The binder covers a patch of helices, strands and loops on aminoglycoside N(6')-acetyltransferase type 1 from Klebsiella pneumoniae. It is a 118-residue nanobody that meets this surface with its three CDR loops and part of its framework. All structures and binding effects here are computed, not measured.

Target: MSIQHFQTKLGITKYSIVTNSNDSVTLRLMTEHDLAMLYEWLNRSHIVEWWGGEEARPTLADVQEQYLPSVLAQESVTPYIAMLNGEPIGYAQSYVALGSGDGWWEEETDPGVRGIDQLLANASQLGKGLGTKLVRALVELLFNDPEVTKIQTDPSPSNLRAIRCYEKAGFERQGTVTTPDGPAVYMVQTRQAFERTRSVA

Starting binder: EVQLVESGGRLVRTGGSLRLSCAASGSTSSIRYMGWFRQAPGKEREVVALINTGDGSTWHADFVKGRFTISRDNAKNTVYLQMNSLKPEDTAVYYCAANKFLRRKLYWGQGTQVTVSS

This is the structural model for those sequences.
Amino acid sequence: MSIQHFQTKLGITKYSIVTNSNDSVTLRLMTEHDLAMLYEWLNRSHIVEWWGGEEARPTLADVQEQYLPSVLAQESVTPYIAMLNGEPIGYAQSYVALGSGDGWWEEETDPGVRGIDQLLANASQLGKGLGTKLVRALVELLFNDPEVTKIQTDPSPSNLRAIRCYEKAGFERQGTVTTPDGPAVYMVQTRQAFERTRSVA
Amino acid sequence: EVQLVESGGRLVRTGGSLRLSCAASGSTSSIRYMGWFRQAPGKEREVVALINTGDGSTWHADFVKGRFTISRDNAKNTVYLQMNSLKPEDTAVYYCAANKFLRRKLYWGQGTQVTVSS
């Protein structure tokens, strides 16, 4: 049983999940004490651009509602805060693809598929490799659970920075798919691919 | 709490036109996208068209391009689906849906029946 499964089953949020993929970028579980910070991040212009647009800016109440334990469980979301040198630098989340419903991943039959989303809080840190380090940390964290078989992501076709970031982190494009949010580039990293890169001397 | 109310579905002849409306009410402040889905008898629900409530950009499924157009009024809480050159295979229940920021699940309307006769 992975730490992630254990926390989900028991609702415990005090575990720290440490990845050692690079220069001190680590992930910890988000708690309710992070919500004011996340709310402020989600309203920054470089994040709003890709996370909803100007007219869909969340209120603090929207953020509080989304991160209720019951909502997270219903949507199968596990939220994380990315840390660098003891400072929060971003947000990440994982979700279970099977059973998403509402037009999401309706053809998926493998319970071991996880999806990911992430953001960096500071615009000044964009384009400096931190996004790739964050994604690698998240991939490593998820594959520590032996039930995880494949990790997916679905960036907008126009989000070339995100697509390149995922490629550098070991994801491969599978094609364009239609989602309820519009067209997306479907990208995956299988457990087999992940383990192959770890075994290279 | 977002409520979505569709209207405008009815019987029309092949080649006809129809306009569907969807009004959103309740907690609408962070709706990110709205759109139309449809479900024909014995088929799975499929996305027809989407509109971004921020920049107004739209997306249409290939099977409706050139025939259907999604739009939004200035109030930003009502979306429309203009349906032209209707075919019998367009017969379905049409559902309005909305996505709020951060929520992965959609809010759904109750649906409106469109029937296209030969």
């Amino acid at each position: 049983m992975s730490i992630q499964h254990f926390q989900t089953k028991l609702g415990i949020t005090k575990y720290s999940i440490v990845t050692n993929s690079n220069d001190s970028v680590t992930l910890r579980l988000m708690t309710e004490h992070d919500l004011a910070m996340l709310y402020e991040w989600l309203n920054r212009s470089h994040i709003v651009e890709w996370w909803g647009g100007e007219e869909a800016r969340p209120t603090l109440a929207d953020v509080q509602e989304q991160y209720l334990p019951s909502v997270l469980a219903q949507e199968s979301v596990t939220p994380y805060i990315a840390m660098l040198n003891g400072e929060p630098i971003g947000y990440a989340q994982s979700y279970v693809a099977l059973g998403s419903g509402d037009g999401w991943w309706e053809e998926e039959t493998d319970p071991g598929v996880r999806g990911i989303d992430q953001l960096l809080a500071n615009a000044s840190q964009l384009g400096k490799g931190l996004g790739t380090k964050l994604v690698r940390a998240l991939v490593e964290l998820l594959f520590n659970d032996p039930e995880v078989t494949k990790i997916q992501t679905d960036p907008s076709p126009s989000n070339l920075r995100a697509i390149r970031c995922y490629e550098k982190a070991g994801f491969e494009r599978q094609g364009t798919v239609t989602t309820p949010d519009g067209p997306a580039v479907y990208m995956v990293q299988t457990r087999q691919a992940f383990e192959r890169t770890r075994s290279v001397a | 709490e977002v409520q979505l109310v569709e209207s405008g579905g009815r019987l029309v002849r092949t080649g006809g036109s129809l306009r569907l409306s969807c009004a959103a009410s309740g907690s609408t402040s962070s709706i990110r996208y709205m759109g139309w889905f449809r479900q024909a008898p014995g088929k799975e629900r499929e996305v027809v068209a989407l509109i971004n409530t921020g920049d107004g950009s739209t997306w249409h499924a290939d099977f409706v391009k050139g025939r259907f157009t999604i739009s939004r009024d200035n109030a930003k809480n009502t979306v429309y689906l203009q349906m032209n050159s209707l075919k019998p295979e367009d017969t379905a229940v049409y559902y309005c849906a909305a996505n709020k920021f951060l929520r992965r699940k959609l809010y759904w309307g109750q649906g409106t029946q469109v029937t296209v006769s030969s």

Numbering is sequential along each chain, not an antibody scheme. Each round makes substitutions in the running best, initially the starting binder.

Q: In CDR3, R103 forms salt bridges with target E65 and E75 and rests against Q66 and V71. Is the R103→E variant predicted to bind more weakly than the running best, or more strongly?

A: More weakly, most likely. No reliable pose emerges, but a negative charge beside two target glutamates probably turns attraction into repulsion.

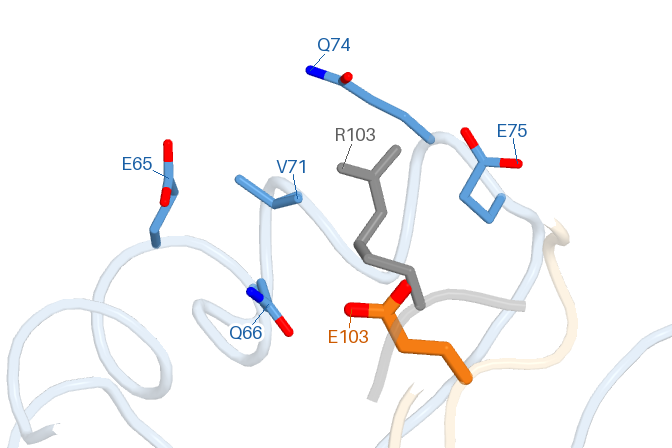
R103→E near target E65, Q66 and E75, with the old side chain gray, the new one orange and target residues blue. Only one of the repeated predictions is pictured each time, with dashes for its possible hydrogen bonds; the discussion ignores those that don't recur across predictions.

Q: CDR1's I31 grazes target A56. CDR3's R104 touches target E75 and Y95, and its backbone hydrogen-bonds to target E75 and W104. After I31→W and R104→F, how well is the nanobody expected to bind?

A: Probably less well than before. Its placement becomes uncertain, and either the added bulk or the lost charge could be responsible.

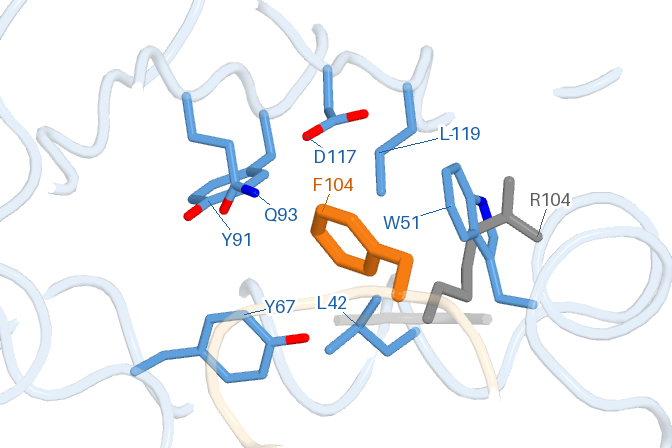
R104→F near target W51, Y67 and Y91, with the old binder superimposed on the new pose.

Q: CDR3's F101 lies against target L42, W51, G52 and P58. Is F101→H expected to increase affinity?

A: No; little change is expected, so F101 stays. Histidine still touches target L42 and W51 and hydrogen-bonds to the W51 backbone, while its own backbone bonds to Y67. These bonds may offset contacts lost here and along CDR3.

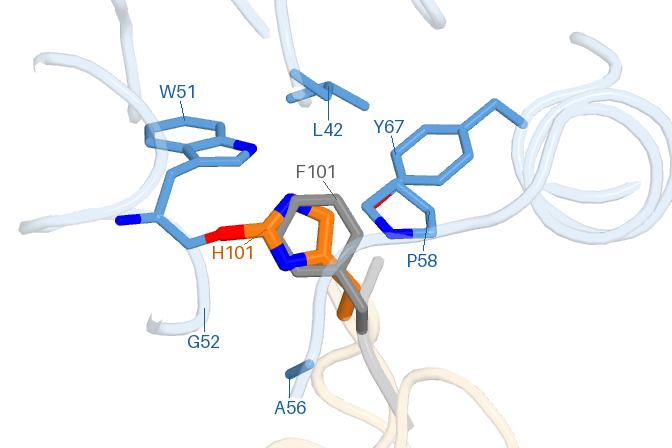
F101→H beside target L42, W51 and Y67.

Q: In CDR1, R32 touches target G52 and A56 and salt-bridges to D181, which binder Y33 also contacts. Do R32→L and Y33→T give the target a stronger predicted partner?

A: Yes, a slightly stronger one is predicted, and it becomes the running best. L32 only brushes target W51, G52 and D181, while T33 keeps the D181 contact. The contacts do not explain the gain, and neither substitution can be credited alone.

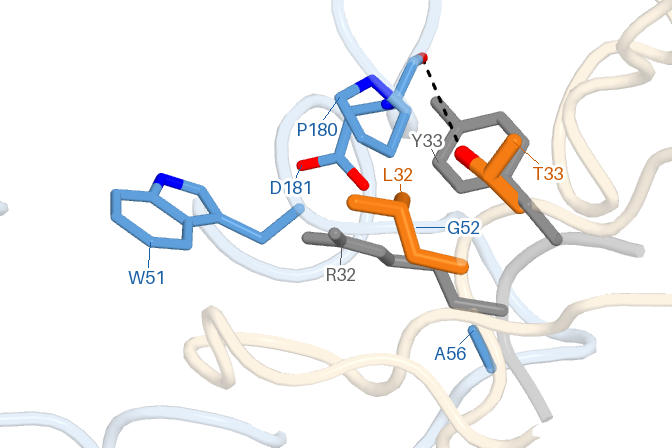
R32→L and Y33→T near target W51, G52 and D181.

Q: CDR1's S27 skims target D62 and E65, and CDR3's K105 leans on target Q74 and E75. Would dropping the variant with S27→F and K105→E mean missing a better predicted binder?

A: No; predicted binding declines sharply, leaving no dependable pose. Repulsion between the new glutamate and target E75 is plausible, though the bulky phenylalanine may contribute.

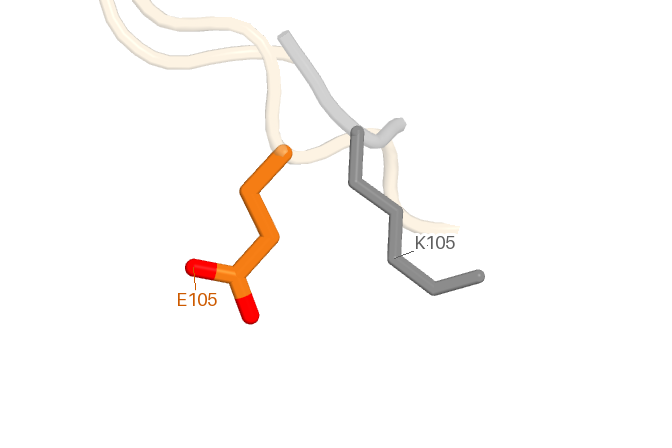
K105→E, with the old binder superimposed on the new pose and no target residue near enough to draw.

Q: CDR1's S29 hydrogen-bonds to target D62 and, backbone to backbone, to R57. Binder R103 touches target Q66 and V71 and pairs with E75. Do S29→M and R103→Y together bring a gain in computed affinity?

A: No, predicted affinity falls. M29 touches target T59, and Y103 retains only target Q66. The lost hydrogen bonds and salt bridge may outweigh new contacts made by binder K100 and F101.

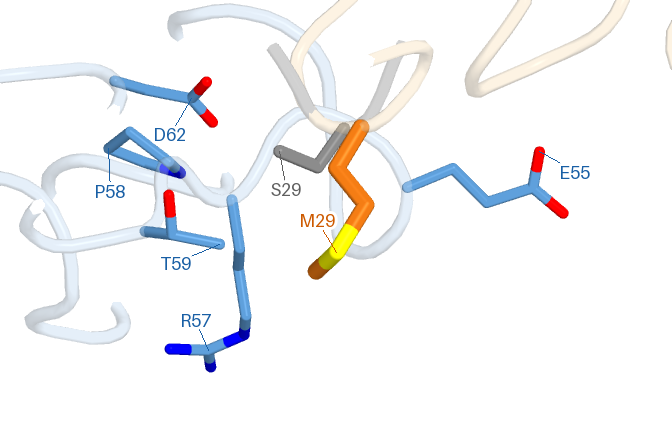
S29→M near target R57, T59 and D62.

Q: Binder R104 now salt-bridges to target D154, lies against target Y95 and W104, and hydrogen-bonds to both of those and E75. Is the R104→L variant expected to bind more weakly or more strongly?

A: Far more weakly, most likely. The complex cannot be modelled with confidence. Leucine offers neither charge nor side-chain hydrogen bonds, which this site seems to need, consistent with the earlier variant carrying phenylalanine here.

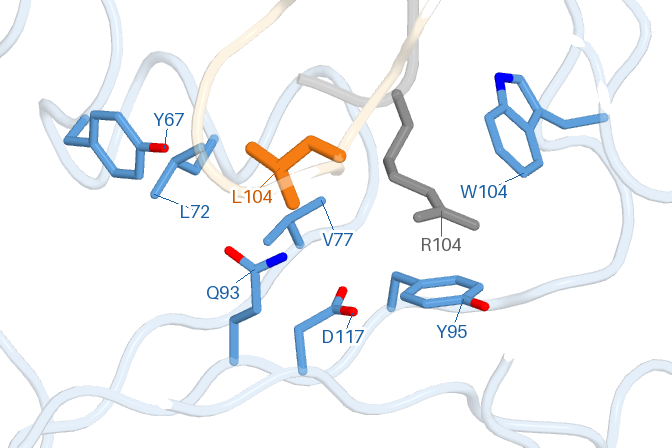
R104→L among target Y95, W104 and D117.

Q: CDR3's N99 hydrogen-bonds to target D181. After N99→S, how well is the nanobody predicted to bind?

A: Probably about as well as before, and the running best stands. Serine preserves the bond, which may explain the tie. A new salt bridge from binder K76 to target E55 brings no evident benefit.

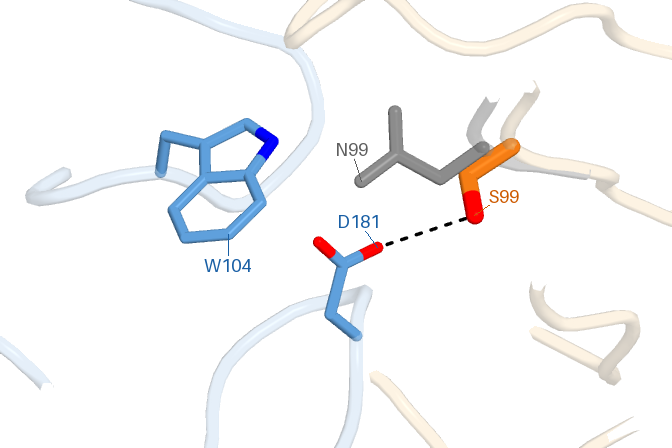
N99→S beside target W104 and D181.

Q: Binder N99 bonds to target D181, and binder R103 pairs with target E75. Are N99→G and R103→E together expected to increase affinity?

A: No; a large decrease is expected, with no trustworthy pose. The charge reversal is already unfavorable alone, and glycine may add to the cost by removing a hydrogen bond and loosening the loop.

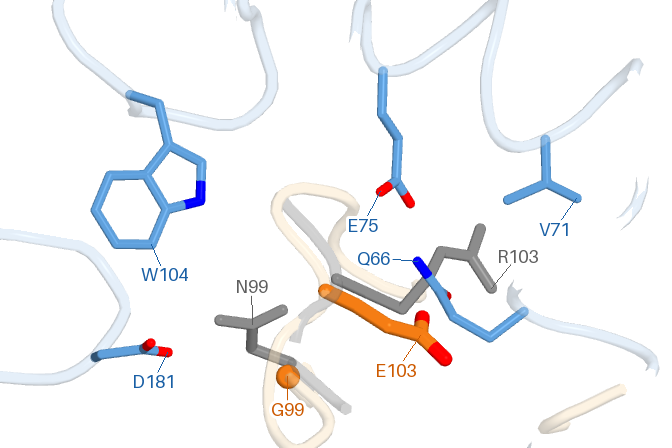
N99→G and R103→E near target Q66, E75 and D181.

Q: Binder S29 hydrogen-bonds to target R57 and D62. Is S29→Q expected to give the target a stronger partner than the running best?

A: No, an equivalent one is predicted, so serine stays. Glutamine bonds to the backbone of target R57 and touches T59, perhaps compensating for the lost D62 bond.

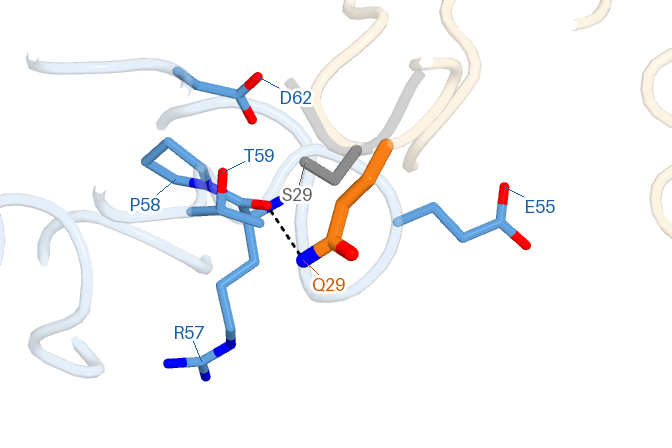
S29→Q near target R57, T59 and D62.

Q: N99→Y replaces the binder's amide that bonds to target D181 with an aromatic ring. Would skipping it mean missing a better predicted binder?

A: No, it is predicted to bind about the same and is not kept. Tyrosine settles against target W104 and D181, apparently an even trade for the hydrogen bond.

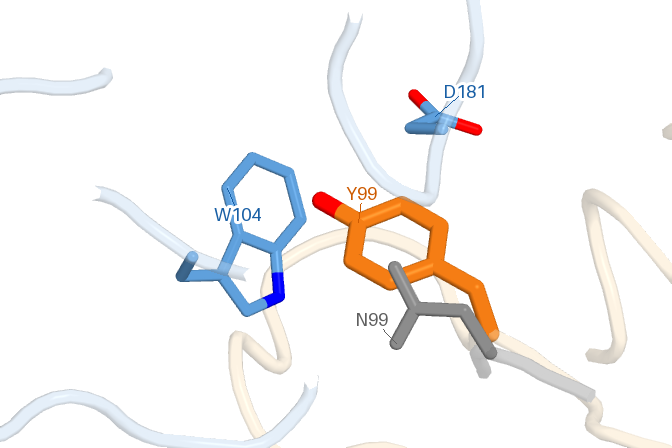
N99→Y beside target W104 and D181.

Q: CDR2's L50 rests on target P180. Is L50→Y predicted to be a gain-of-affinity substitution?

A: No, it reduces predicted affinity. The pose is uncertain, but the larger, more polar ring may fit poorly against this proline-containing loop.

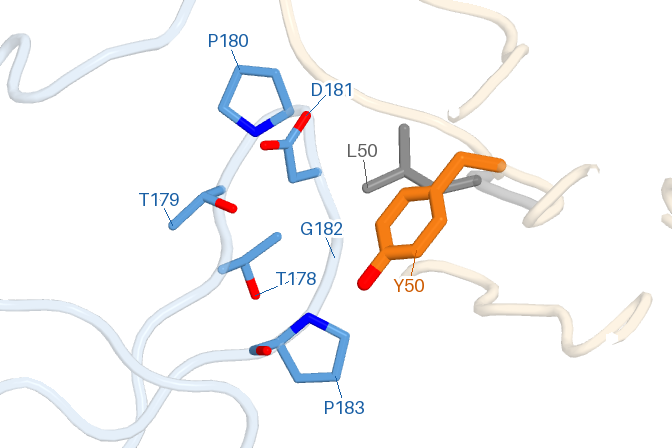
L50→Y near target T178, P180 and P183.

Q: Binder T33 touches target D181. CDR3's L102 nestles against target L42 and W51, with a backbone hydrogen bond to Q66. Is a variant with T33→F and L102→S predicted to bind more weakly or more strongly?

A: Far more weakly, most likely, and no convincing pose is found. Serine probably gives up hydrophobic packing, though its effect cannot be separated from that of phenylalanine.

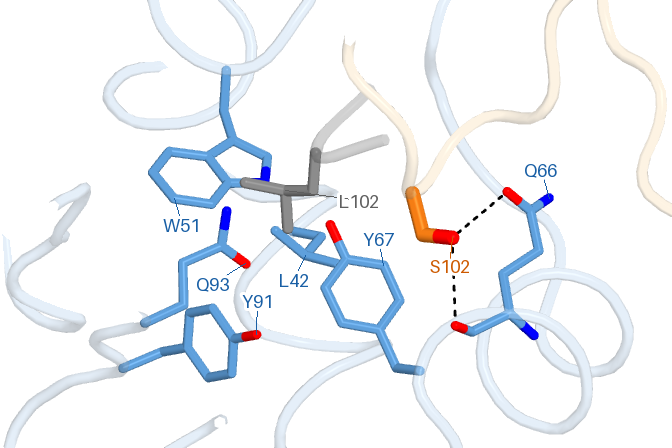
L102→S among target L42, W51 and Q66.

Q: CDR1's L32 makes only glancing contact with target W51, G52 and D181. After L32→Y, how well is the nanobody expected to bind?

A: Probably far better than before, making this the running best. Tyrosine packs against all three, suggesting that its broad ring fills space leucine leaves open. CDR3 also gains backbone hydrogen bonds to target Y67 and Q93, while losing some contact with V71 and E75.

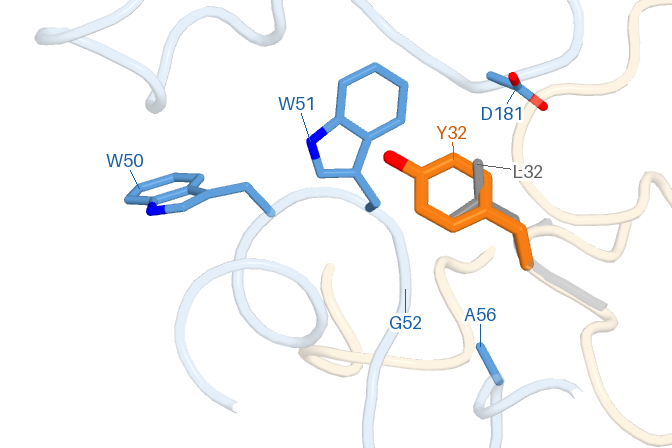
L32→Y near target W51, G52 and D181.

Q: Binder N99 still hydrogen-bonds to target D181. Is N99→T expected to increase affinity?

A: No; essentially no change is expected, and the running best stands. Threonine keeps the bond, as serine does, so small polar residues appear interchangeable here.

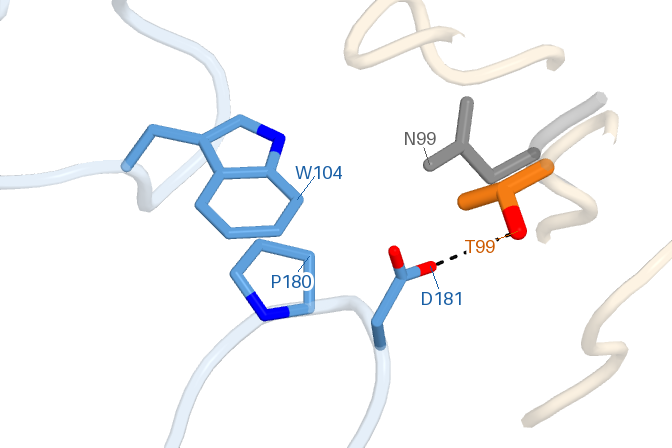
N99→T near target W104, P180 and D181.

Q: N99→R puts a long, positive side chain where the binder's asparagine bonds to target D181. Is it expected to give the target a stronger partner?

A: Yes, a stronger partner is predicted, and the substitution is kept. Arginine lies against target W104 and D181 and forms a salt bridge with D181. Tyrosine reaches the same residues without a gain, albeit in an earlier design, so charge probably makes the difference.

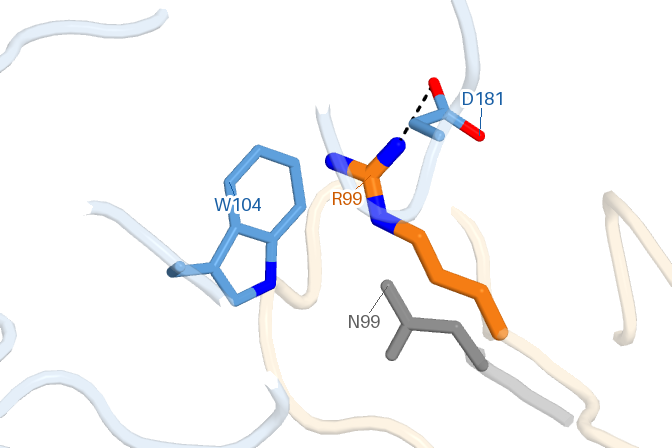
N99→R beside target W104 and D181.

The overall best design carries R32→Y, Y33→T and N99→R. It is predicted to bind far better than the start, with moderate confidence in the modelled interface.

Final binder: EVQLVESGGRLVRTGGSLRLSCAASGSTSSIYTMGWFRQAPGKEREVVALINTGDGSTWHADFVKGRFTISRDNAKNTVYLQMNSLKPEDTAVYYCAARKFLRRKLYWGQGTQVTVSS

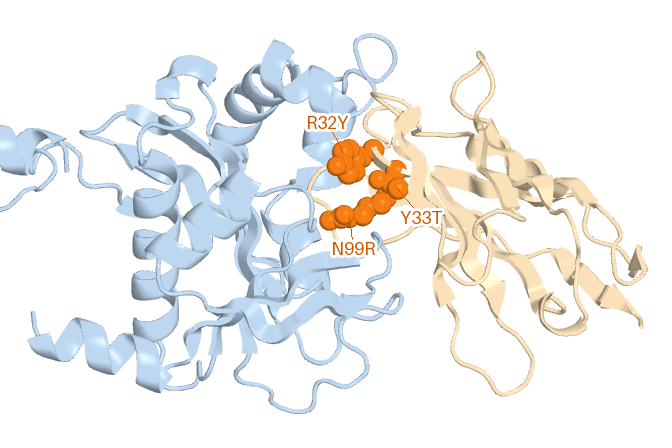
The final complex, with the target pale blue, the binder pale orange and side chains that differ from the start as orange spheres.

The predictions favor a positively charged CDR3 facing the target's acidic residues. Binder R99 pairs with target D181, K100 with D62, R103 with E75, and R104 with D117 and D154. Between these charges, binder F101 and L102 cover a hydrophobic patch formed by target L42, W51, Y91 and L119, with histidine tolerated at 101.

In CDR1, they favor tyrosine at 32, near target W50 and W51, and a hydrogen-bonding residue such as serine or glutamine at 29. Threonine at 33 is carried along, its own contribution unknown. In CDR2, leucine is preferred to tyrosine at 50.

The clearest things to avoid are an acidic residue at binder position 103 and a hydrophobic replacement for R104. Glutamate at 105 and serine at 102 also look risky, though each is tested only alongside another substitution.